Mutating a nanobody against the sporulation lipoprotein YhcN/YlaJ

The target, YhcN/YlaJ from Sporosarcina: MNKNSSITVYFYKKEEKSIRNVALFFIIILTLLGCNRLENGVHIYNNSTATSEQAEEIFSRDDRLVSSNAIFNDNKIISGVTVKTFSRFRKEKIEKDLKKKLKEAYPEFEIVVSADNKIVHMTSKLIQDKDDKNLGKELKAIVSLLKEET

The starting binder, a 124-residue nanobody: QVQLVESGGGLVQAGDSLRVSCAGSGFTFSKRILGWFRQAPGKEREFVASINKKGDTIYADSVRGRFTISRDNAESMMYLQMNSLKPEDTAVYYCAAAGSDDVDGYGPAEYEYWGQGTQVTVSS

Structure prediction before any mutation:
Amino acid sequence: MNKNSSITVYFYKKEEKSIRNVALFFIIILTLLGCNRLENGVHIYNNSTATSEQAEEIFSRDDRLVSSNAIFNDNKIISGVTVKTFSRFRKEKIEKDLKKKLKEAYPEFEIVVSADNKIVHMTSKLIQDKDDKNLGKELKAIVSLLKEET
Amino acid sequence: QVQLVESGGGLVQAGDSLRVSCAGSGFTFSKRILGWFRQAPGKEREFVASINKKGDTIYADSVRGRFTISRDNAESMMYLQMNSLKPEDTAVYYCAAAGSDDVDGYGPAEYEYWGQGTQVTVSS
Repeated sequence: MNKNSSITVYFYKKEEKSIRNVALFFIIILTLLGCNRLENGVHIYNNSTATSEQAEEIFSRDDRLVSSNAIFNDNKIISGVTVKTFSRFRKEKIEKDLKKKLKEAYPEFEIVVSADNKIVHMTSKLIQDKDDKNLGKELKAIVSLLKEET
Repeated sequence: QVQLVESGGGLVQAGDSLRVSCAGSGFTFSKRILGWFRQAPGKEREFVASINKKGDTIYADSVRGRFTISRDNAESMMYLQMNSLKPEDTAVYYCAAAGSDDVDGYGPAEYEYWGQGTQVTVSS
């Protein structure tokens, strides 16, 4: 093989390898973006006439949250959120920030946000059960617990 | 100008009680997370206690159960009640106000304004 033929073969193989590597890199980037979305779990049970899409956006964009539960019932939003730290000061700040953002998106709603682990557990159970018949009673129980602690 | 002024320090015996106070001016006292820190000779400044706007408190393990932080927003005052004092509590006590609400409450870097300190000396 003369020198020119060897160079042509090497260039051809290099180009094919480069295209596959770019494609693999693109696939890896796409999977990483998908994984980031799955790390911030937002769980909404919407038993109201309003769309919950703005709430979903508010919770999913907040990097301080591990997961979020929200229940829309009539003109109320009751939310339990799991935060990345256990600092009671950071829990209060996050609660207030989320309440403010939700109030801006849903000005006609009464809004409750709690980072208390008991409230997170109760809201998770309500979302899992999806029992419309008892929802109002269970939400009143949550509100009563929050009033006792204030 | 923002000012934090401590008072009430002094010399006491082990087992005694002492109350130190912090007067704030030049900012909205009720809108700030407030804290007490202390610094013994040759040591770094360490967290003692803090209190948020709602009145929730956190304490260093070394003072929990003996010290009580409180605030009086109407008078722009913060207090530290120190009971069962030990020689290890000897330090300059500083009051501080946080720069934001997005804090853990125990890190000195989270605090924007500081008093000049009051000396507490506990003799054995």

The site on the target comprised helical residues R88, F89, R90, E92, K93, I94 and K96, plus loop residues R64, T85 and S87. The nanobody's CDR1 and CDR2 loops gathered around target F89, while CDR3 faced target S87, R90 and K93. Numbering runs sequentially along each chain, not by an antibody scheme.

Every structure and binding outcome here was computed, with no experiment behind it. Each mutant was made from the reference, meaning the best nanobody so far, and compared with it.

The first mutation, S50R, replaced a CDR2 serine that rested against target F89. It was expected to weaken the complex and was dropped. The mutant had no reliable binding pose, perhaps because a long, charged arginine fitted poorly beside the ring.

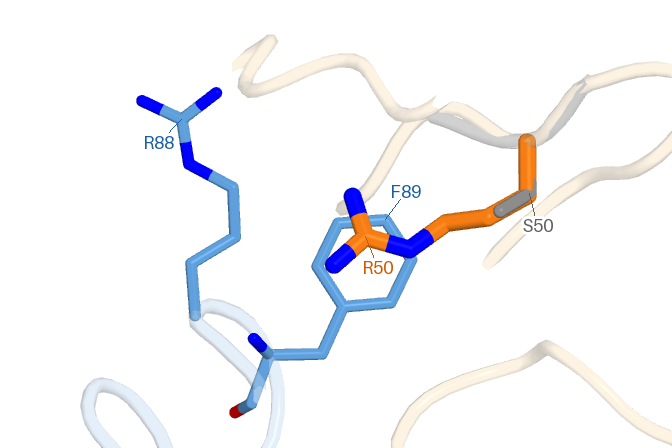
S50R overlaid on the reference pose near target R88 and F89, with the old side chain gray, the new one orange and target residues blue. These views use one predicted model apiece and draw its polar contacts as dashes; the text goes by what most predictions agree on, which may be fewer bonds.

In I58M/D102Y/V103D, the original I58 lay against target F89, D102 formed a salt bridge and backbone hydrogen bond with target R90 and touched K93, and V103 only grazed the site. The model suggested lower affinity, so the reference stayed. No clear pose emerged. Losing the salt bridge may have mattered, but the three effects could not be separated.

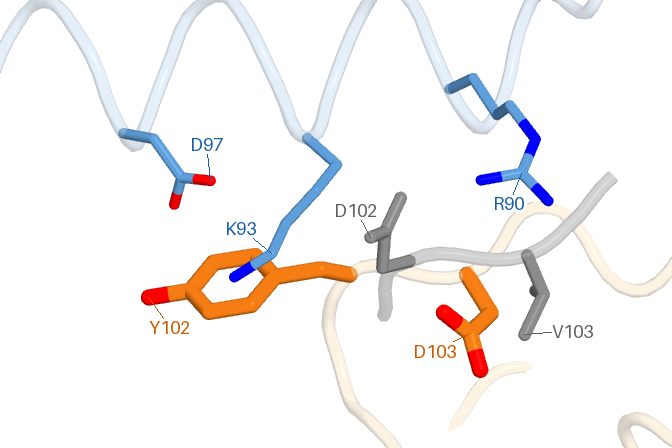
D102Y and V103D with target R90, K93 and D97.

N52V/D104Y changed an asparagine that touched target F89 and hydrogen-bonded to E92, and an aspartate that met target S87 and paired with R90. Predicted affinity went down, and the pose was uncertain. Valine cannot make that hydrogen bond, nor tyrosine that salt bridge, so either loss could have been responsible.

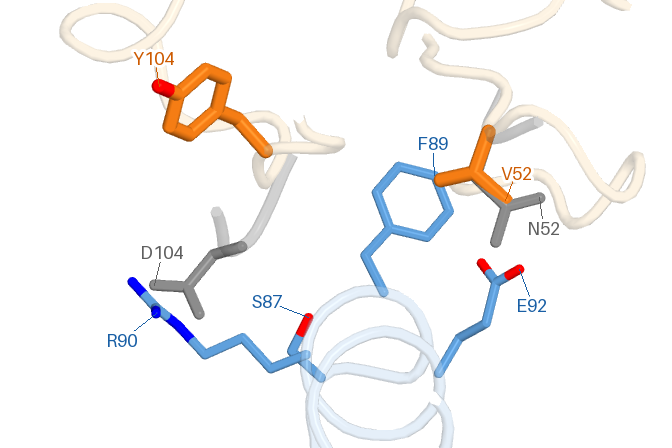
N52V and D104Y with target S87, F89, R90 and E92.

D104G changed only that CDR3 aspartate, the partner of target S87 and R90. What it did, basically, was reduce predicted binding. No dependable pose was found. Glycine removes the charge and loosens the backbone, and either could have unsettled the loop.

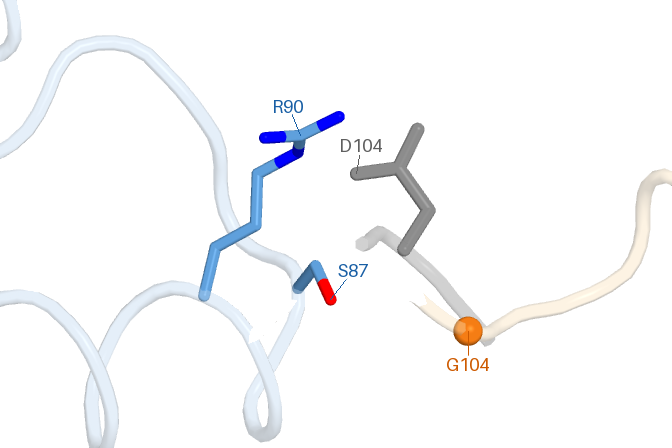
D104G with target S87 and R90.

I33Y/N52Y/T57L altered two neighbors of target F89, along with T57, whose backbone hydrogen-bonded to target R88. Against the reference, it was predicted to be a poorer binder. Its placement was unresolved, though two tyrosines may have crowded the target's ring.

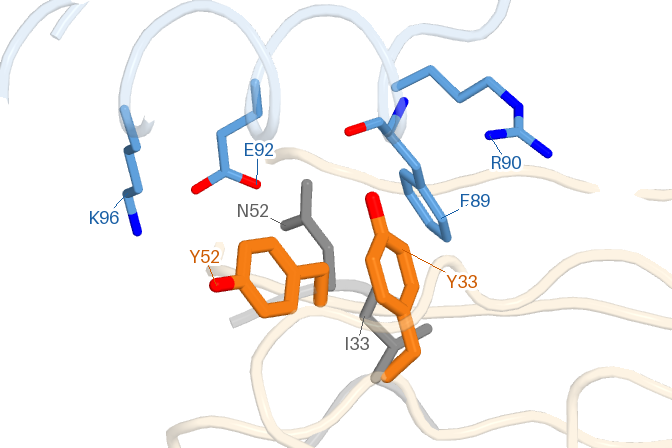
I33Y and N52Y with target F89, R90, E92 and K96.

S50T/D56G replaced the serine beside target F89 and an aspartate that leaned on target R88, close to the like-charged E92. From what the model said, it likely diminished binding, and no firm pose resulted. Any relief from charge repulsion may have been outweighed by lost packing at binder position 56 or extra bulk at 50.

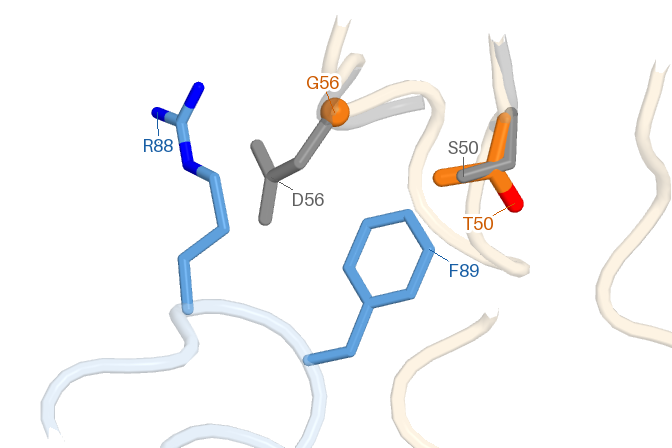
S50T and D56G with target R88 and F89.

I33W/D56E/D104E enlarged residues that touched target F89, R88 and R90, respectively. It was expected to weaken the complex, leaving the starting design as the reference. Its contacts could not be established. Both negative charges were preserved, which suggested a problem of size or reach.

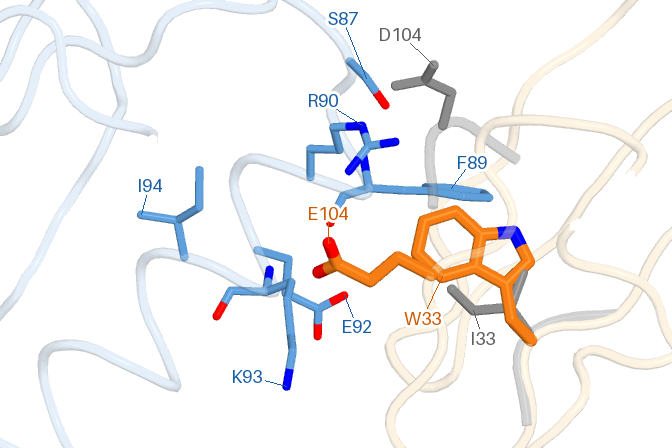
I33W and D104E with target S87, F89, R90, E92, K93 and I94.

K54H/V103I changed a CDR2 lysine lying against target E92 and a CDR3 valine that brushed target S87, F89 and R90. The model suggested higher affinity, and this mutant became the reference. H54 only skimmed target K96, and I103 remained peripheral. Elsewhere, binder D101 gained a salt bridge with target K93, and binder D104 a hydrogen bond to target S87. The benefit may have been indirect, or come from removing a positive charge near a basic site, but neither mutation was tested alone.

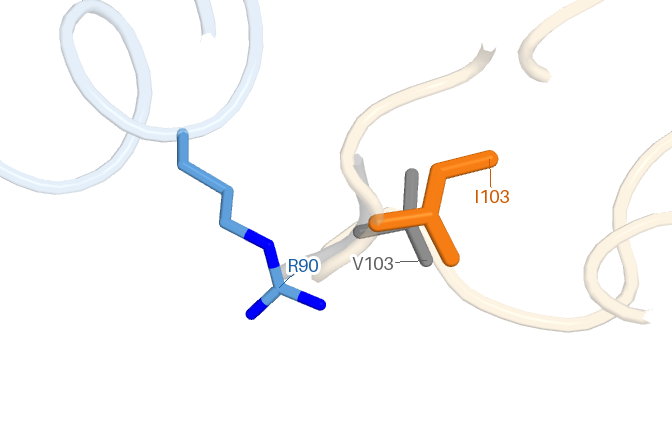
V103I with target R90.

D56L replaced an aspartate that now formed a salt bridge with target R88 while still sitting near target E92. Predicted affinity went up, and the mutation was carried forward. The leucine nestled against target R88, F89 and E92. It probably removed the repulsion while covering the ring and the hydrocarbon stems of the charged residues, which glycine could not have done. Together these effects apparently outweighed a salt bridge.

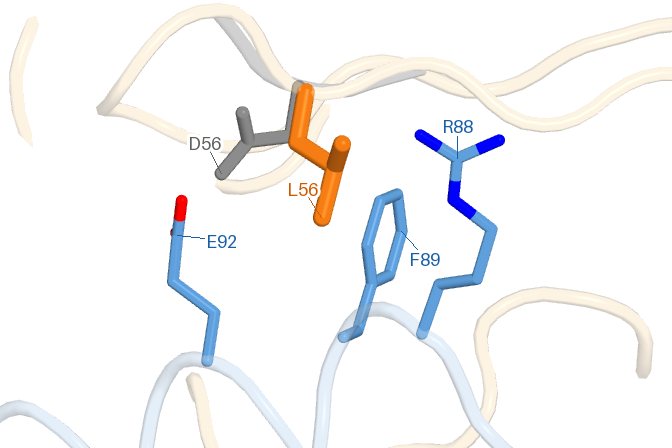
D56L with target R88, F89 and E92.

I103D/E110D changed two CDR3 residues that had only glancing contact with the target, both near its R90. In essence, it sharply reduced predicted binding and was discarded. There was no trustworthy pose, and such faint original contacts did not explain so large a loss.

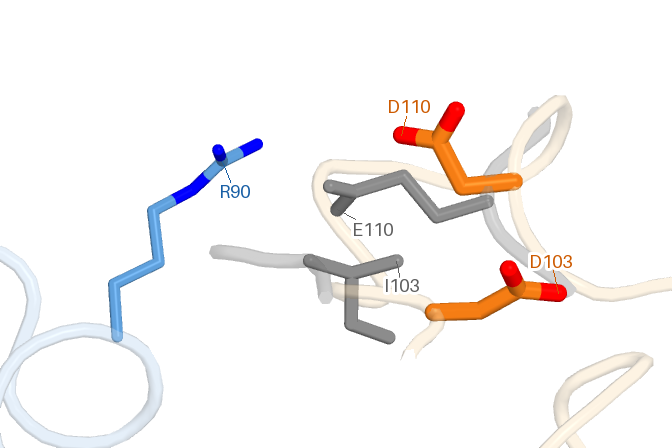
I103D and E110D with target R90.

H54Y/D101Y/D104Q replaced a histidine that by now lay against target E92 and K96, and the aspartates paired with target K93 and R90. It was predicted to be a far poorer binder than the reference and could not be placed reliably. Removing two salt bridges was a plausible cause, though the larger ring at binder position 54 could have contributed.

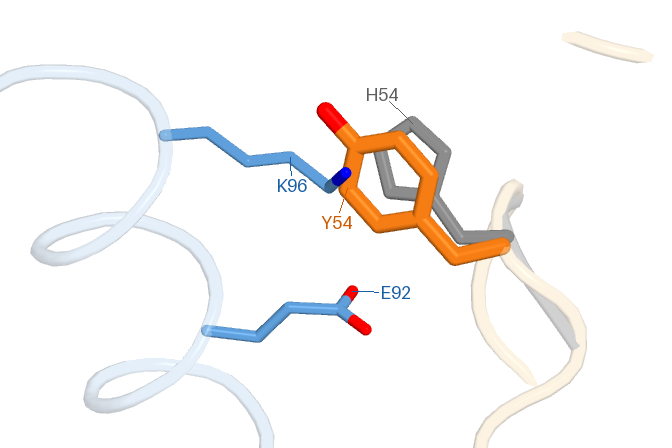
H54Y with target E92 and K96.

In I58L/D102Y/G107Q, the old I58 touched target R88 and F89, D102 paired with target R90 and touched K93, and G107 had no lasting contact. According to the model, the mutant likely enhanced binding, and it became the reference. L58 kept the same partners, Q107 made no consistent contact, and binder D104 stopped resting on target S87. Y102 spread across target R64, R90, K93 and I94, with a backbone hydrogen bond to R90.

That broad contact may have repaid the lost salt bridge, since aromatic rings sit well against arginine and lysine side chains. Still, D102Y had also appeared in the unsuccessful I58M/D102Y/V103D, so the accompanying mutations evidently mattered.

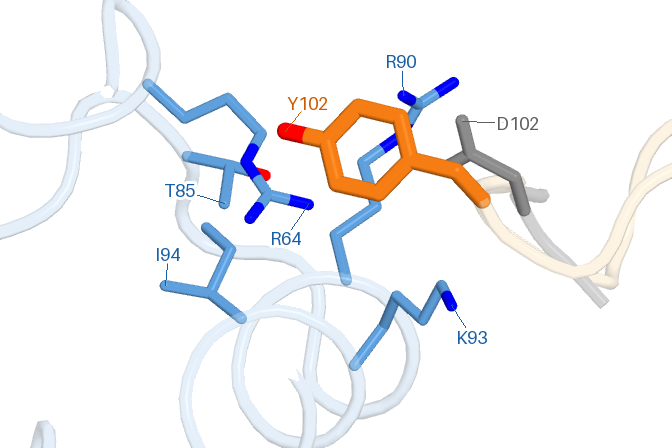
D102Y with target R64, T85, R90, K93 and I94.

I51T/Y102K/G105D replaced that tyrosine and two residues at the fringe of target F89. It was expected to weaken the complex greatly and was not kept. The pose was undetermined, but a lysine would plausibly be repelled by target R64, R90 and K93.

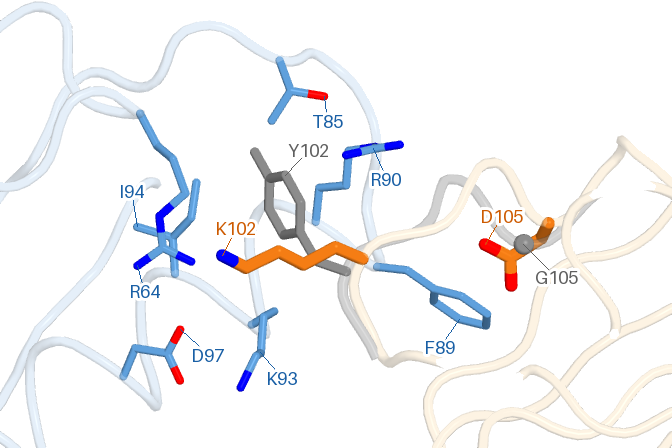
Y102K and G105D with target R64, T85, F89, R90, K93, I94 and D97.

S50V/L56N/L58M changed three CDR2 residues surrounding target F89, with both leucines also touching target R88. The model suggested much lower affinity and gave no convincing pose. A polar asparagine and two reshaped neighbors may have spoiled the fit around the ring.

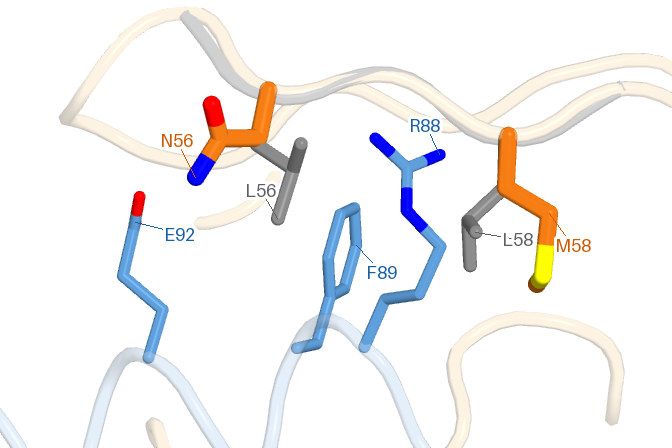
L56N and L58M with target R88, F89 and E92.

L58F changed just one of the leucines against target R88 and F89. Predicted affinity fell steeply. The nanobody adopted a different pose, with F58 against target R64, D97 and K101. The original space probably could not hold a rigid ring, even though it was hydrophobic.

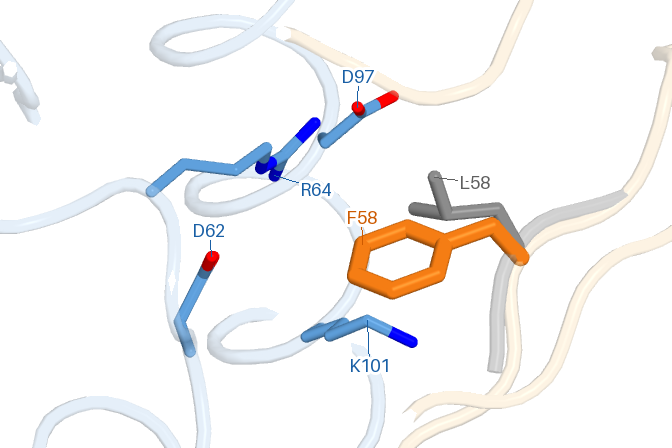
L58F with target D62, R64, D97 and K101, the reference overlaid on the mutant's pose.

L58D/Y102K replaced the same leucine beside target F89 and the tyrosine spanning target R64, R90, K93 and I94. Its effect was to cut predicted binding severely. The pose shifted: D58 scarcely reached target R88 and F89, K102 held no stable contact, and binder D101 lost its hold on target K93. Charge beside the ring and repulsion from the basic patch were both plausible causes.

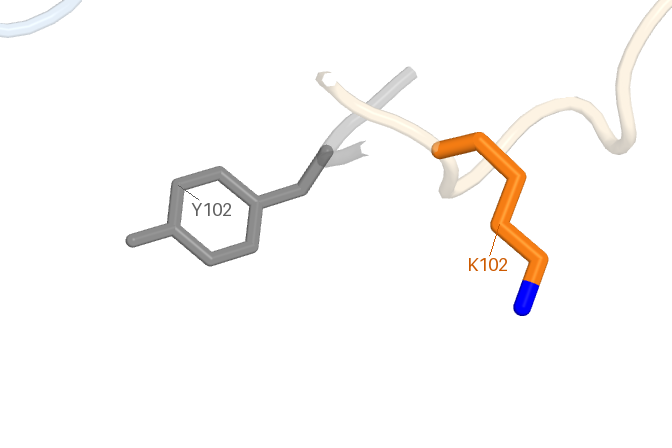
Y102K, with the reference overlaid on the mutant's pose.

I51N/L58T/Y102E changed those two contact residues again, plus an isoleucine that grazed target F89. It was predicted to bind far more poorly than the reference, with no settled pose. Glutamate should suit a basic patch electrostatically, so lost packing at binder position 58 or 102, or a disturbed CDR2, may have dominated.

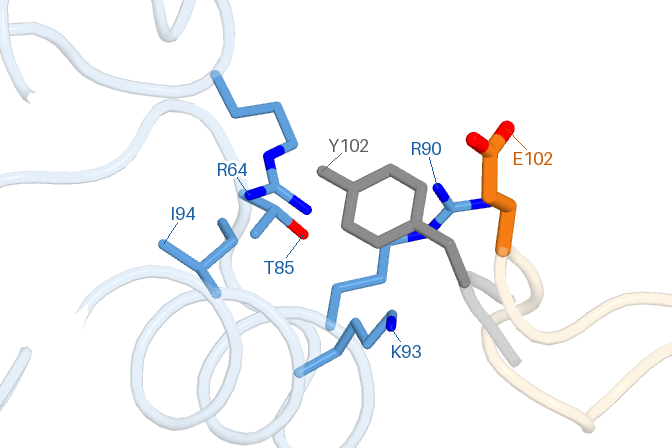
Y102E with target R64, T85, R90, K93 and I94.

The best design overall carried K54H/D56L/I58L/D102Y/V103I/G107Q. It was predicted to bind far better than the start, with moderate confidence in its interface.

Its sequence: QVQLVESGGGLVQAGDSLRVSCAGSGFTFSKRILGWFRQAPGKEREFVASINKHGLTLYADSVRGRFTISRDNAESMMYLQMNSLKPEDTAVYYCAAAGSDYIDGYQPAEYEYWGQGTQVTVSS

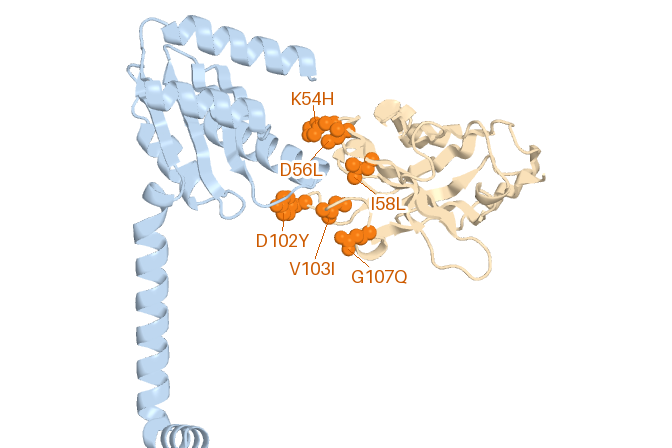
The final complex, with the target pale blue, the binder pale orange and side chains that differ from the start as orange spheres.

The predictions favored a close, largely nonpolar fit around target F89, built from binder I33, S50, N52, L56 and L58. Hydrogen bonds ran from binder N52 to target E92 and from the backbone of binder T57 to target R88, while binder H54 rested on target E92 and K96. Leucine at 56 was the only gain isolated by a single mutation. In CDR3, the favored design combined tyrosine at 102, lying across the basic patch, with aspartates at 101 and 104 paired to target K93 and R90.

The clearest things to avoid in the binder were arginine at 50, phenylalanine at 58 and glycine at 104. Combined mutations argued more tentatively against aromatics at 33 and 52, polar residues at 58, lysine at 102 and aspartate at 103. Overall, the predictions favored modestly sized side chains around the target's phenylalanine, and a mix of aromatic packing and well-placed acids against its arginines and lysines.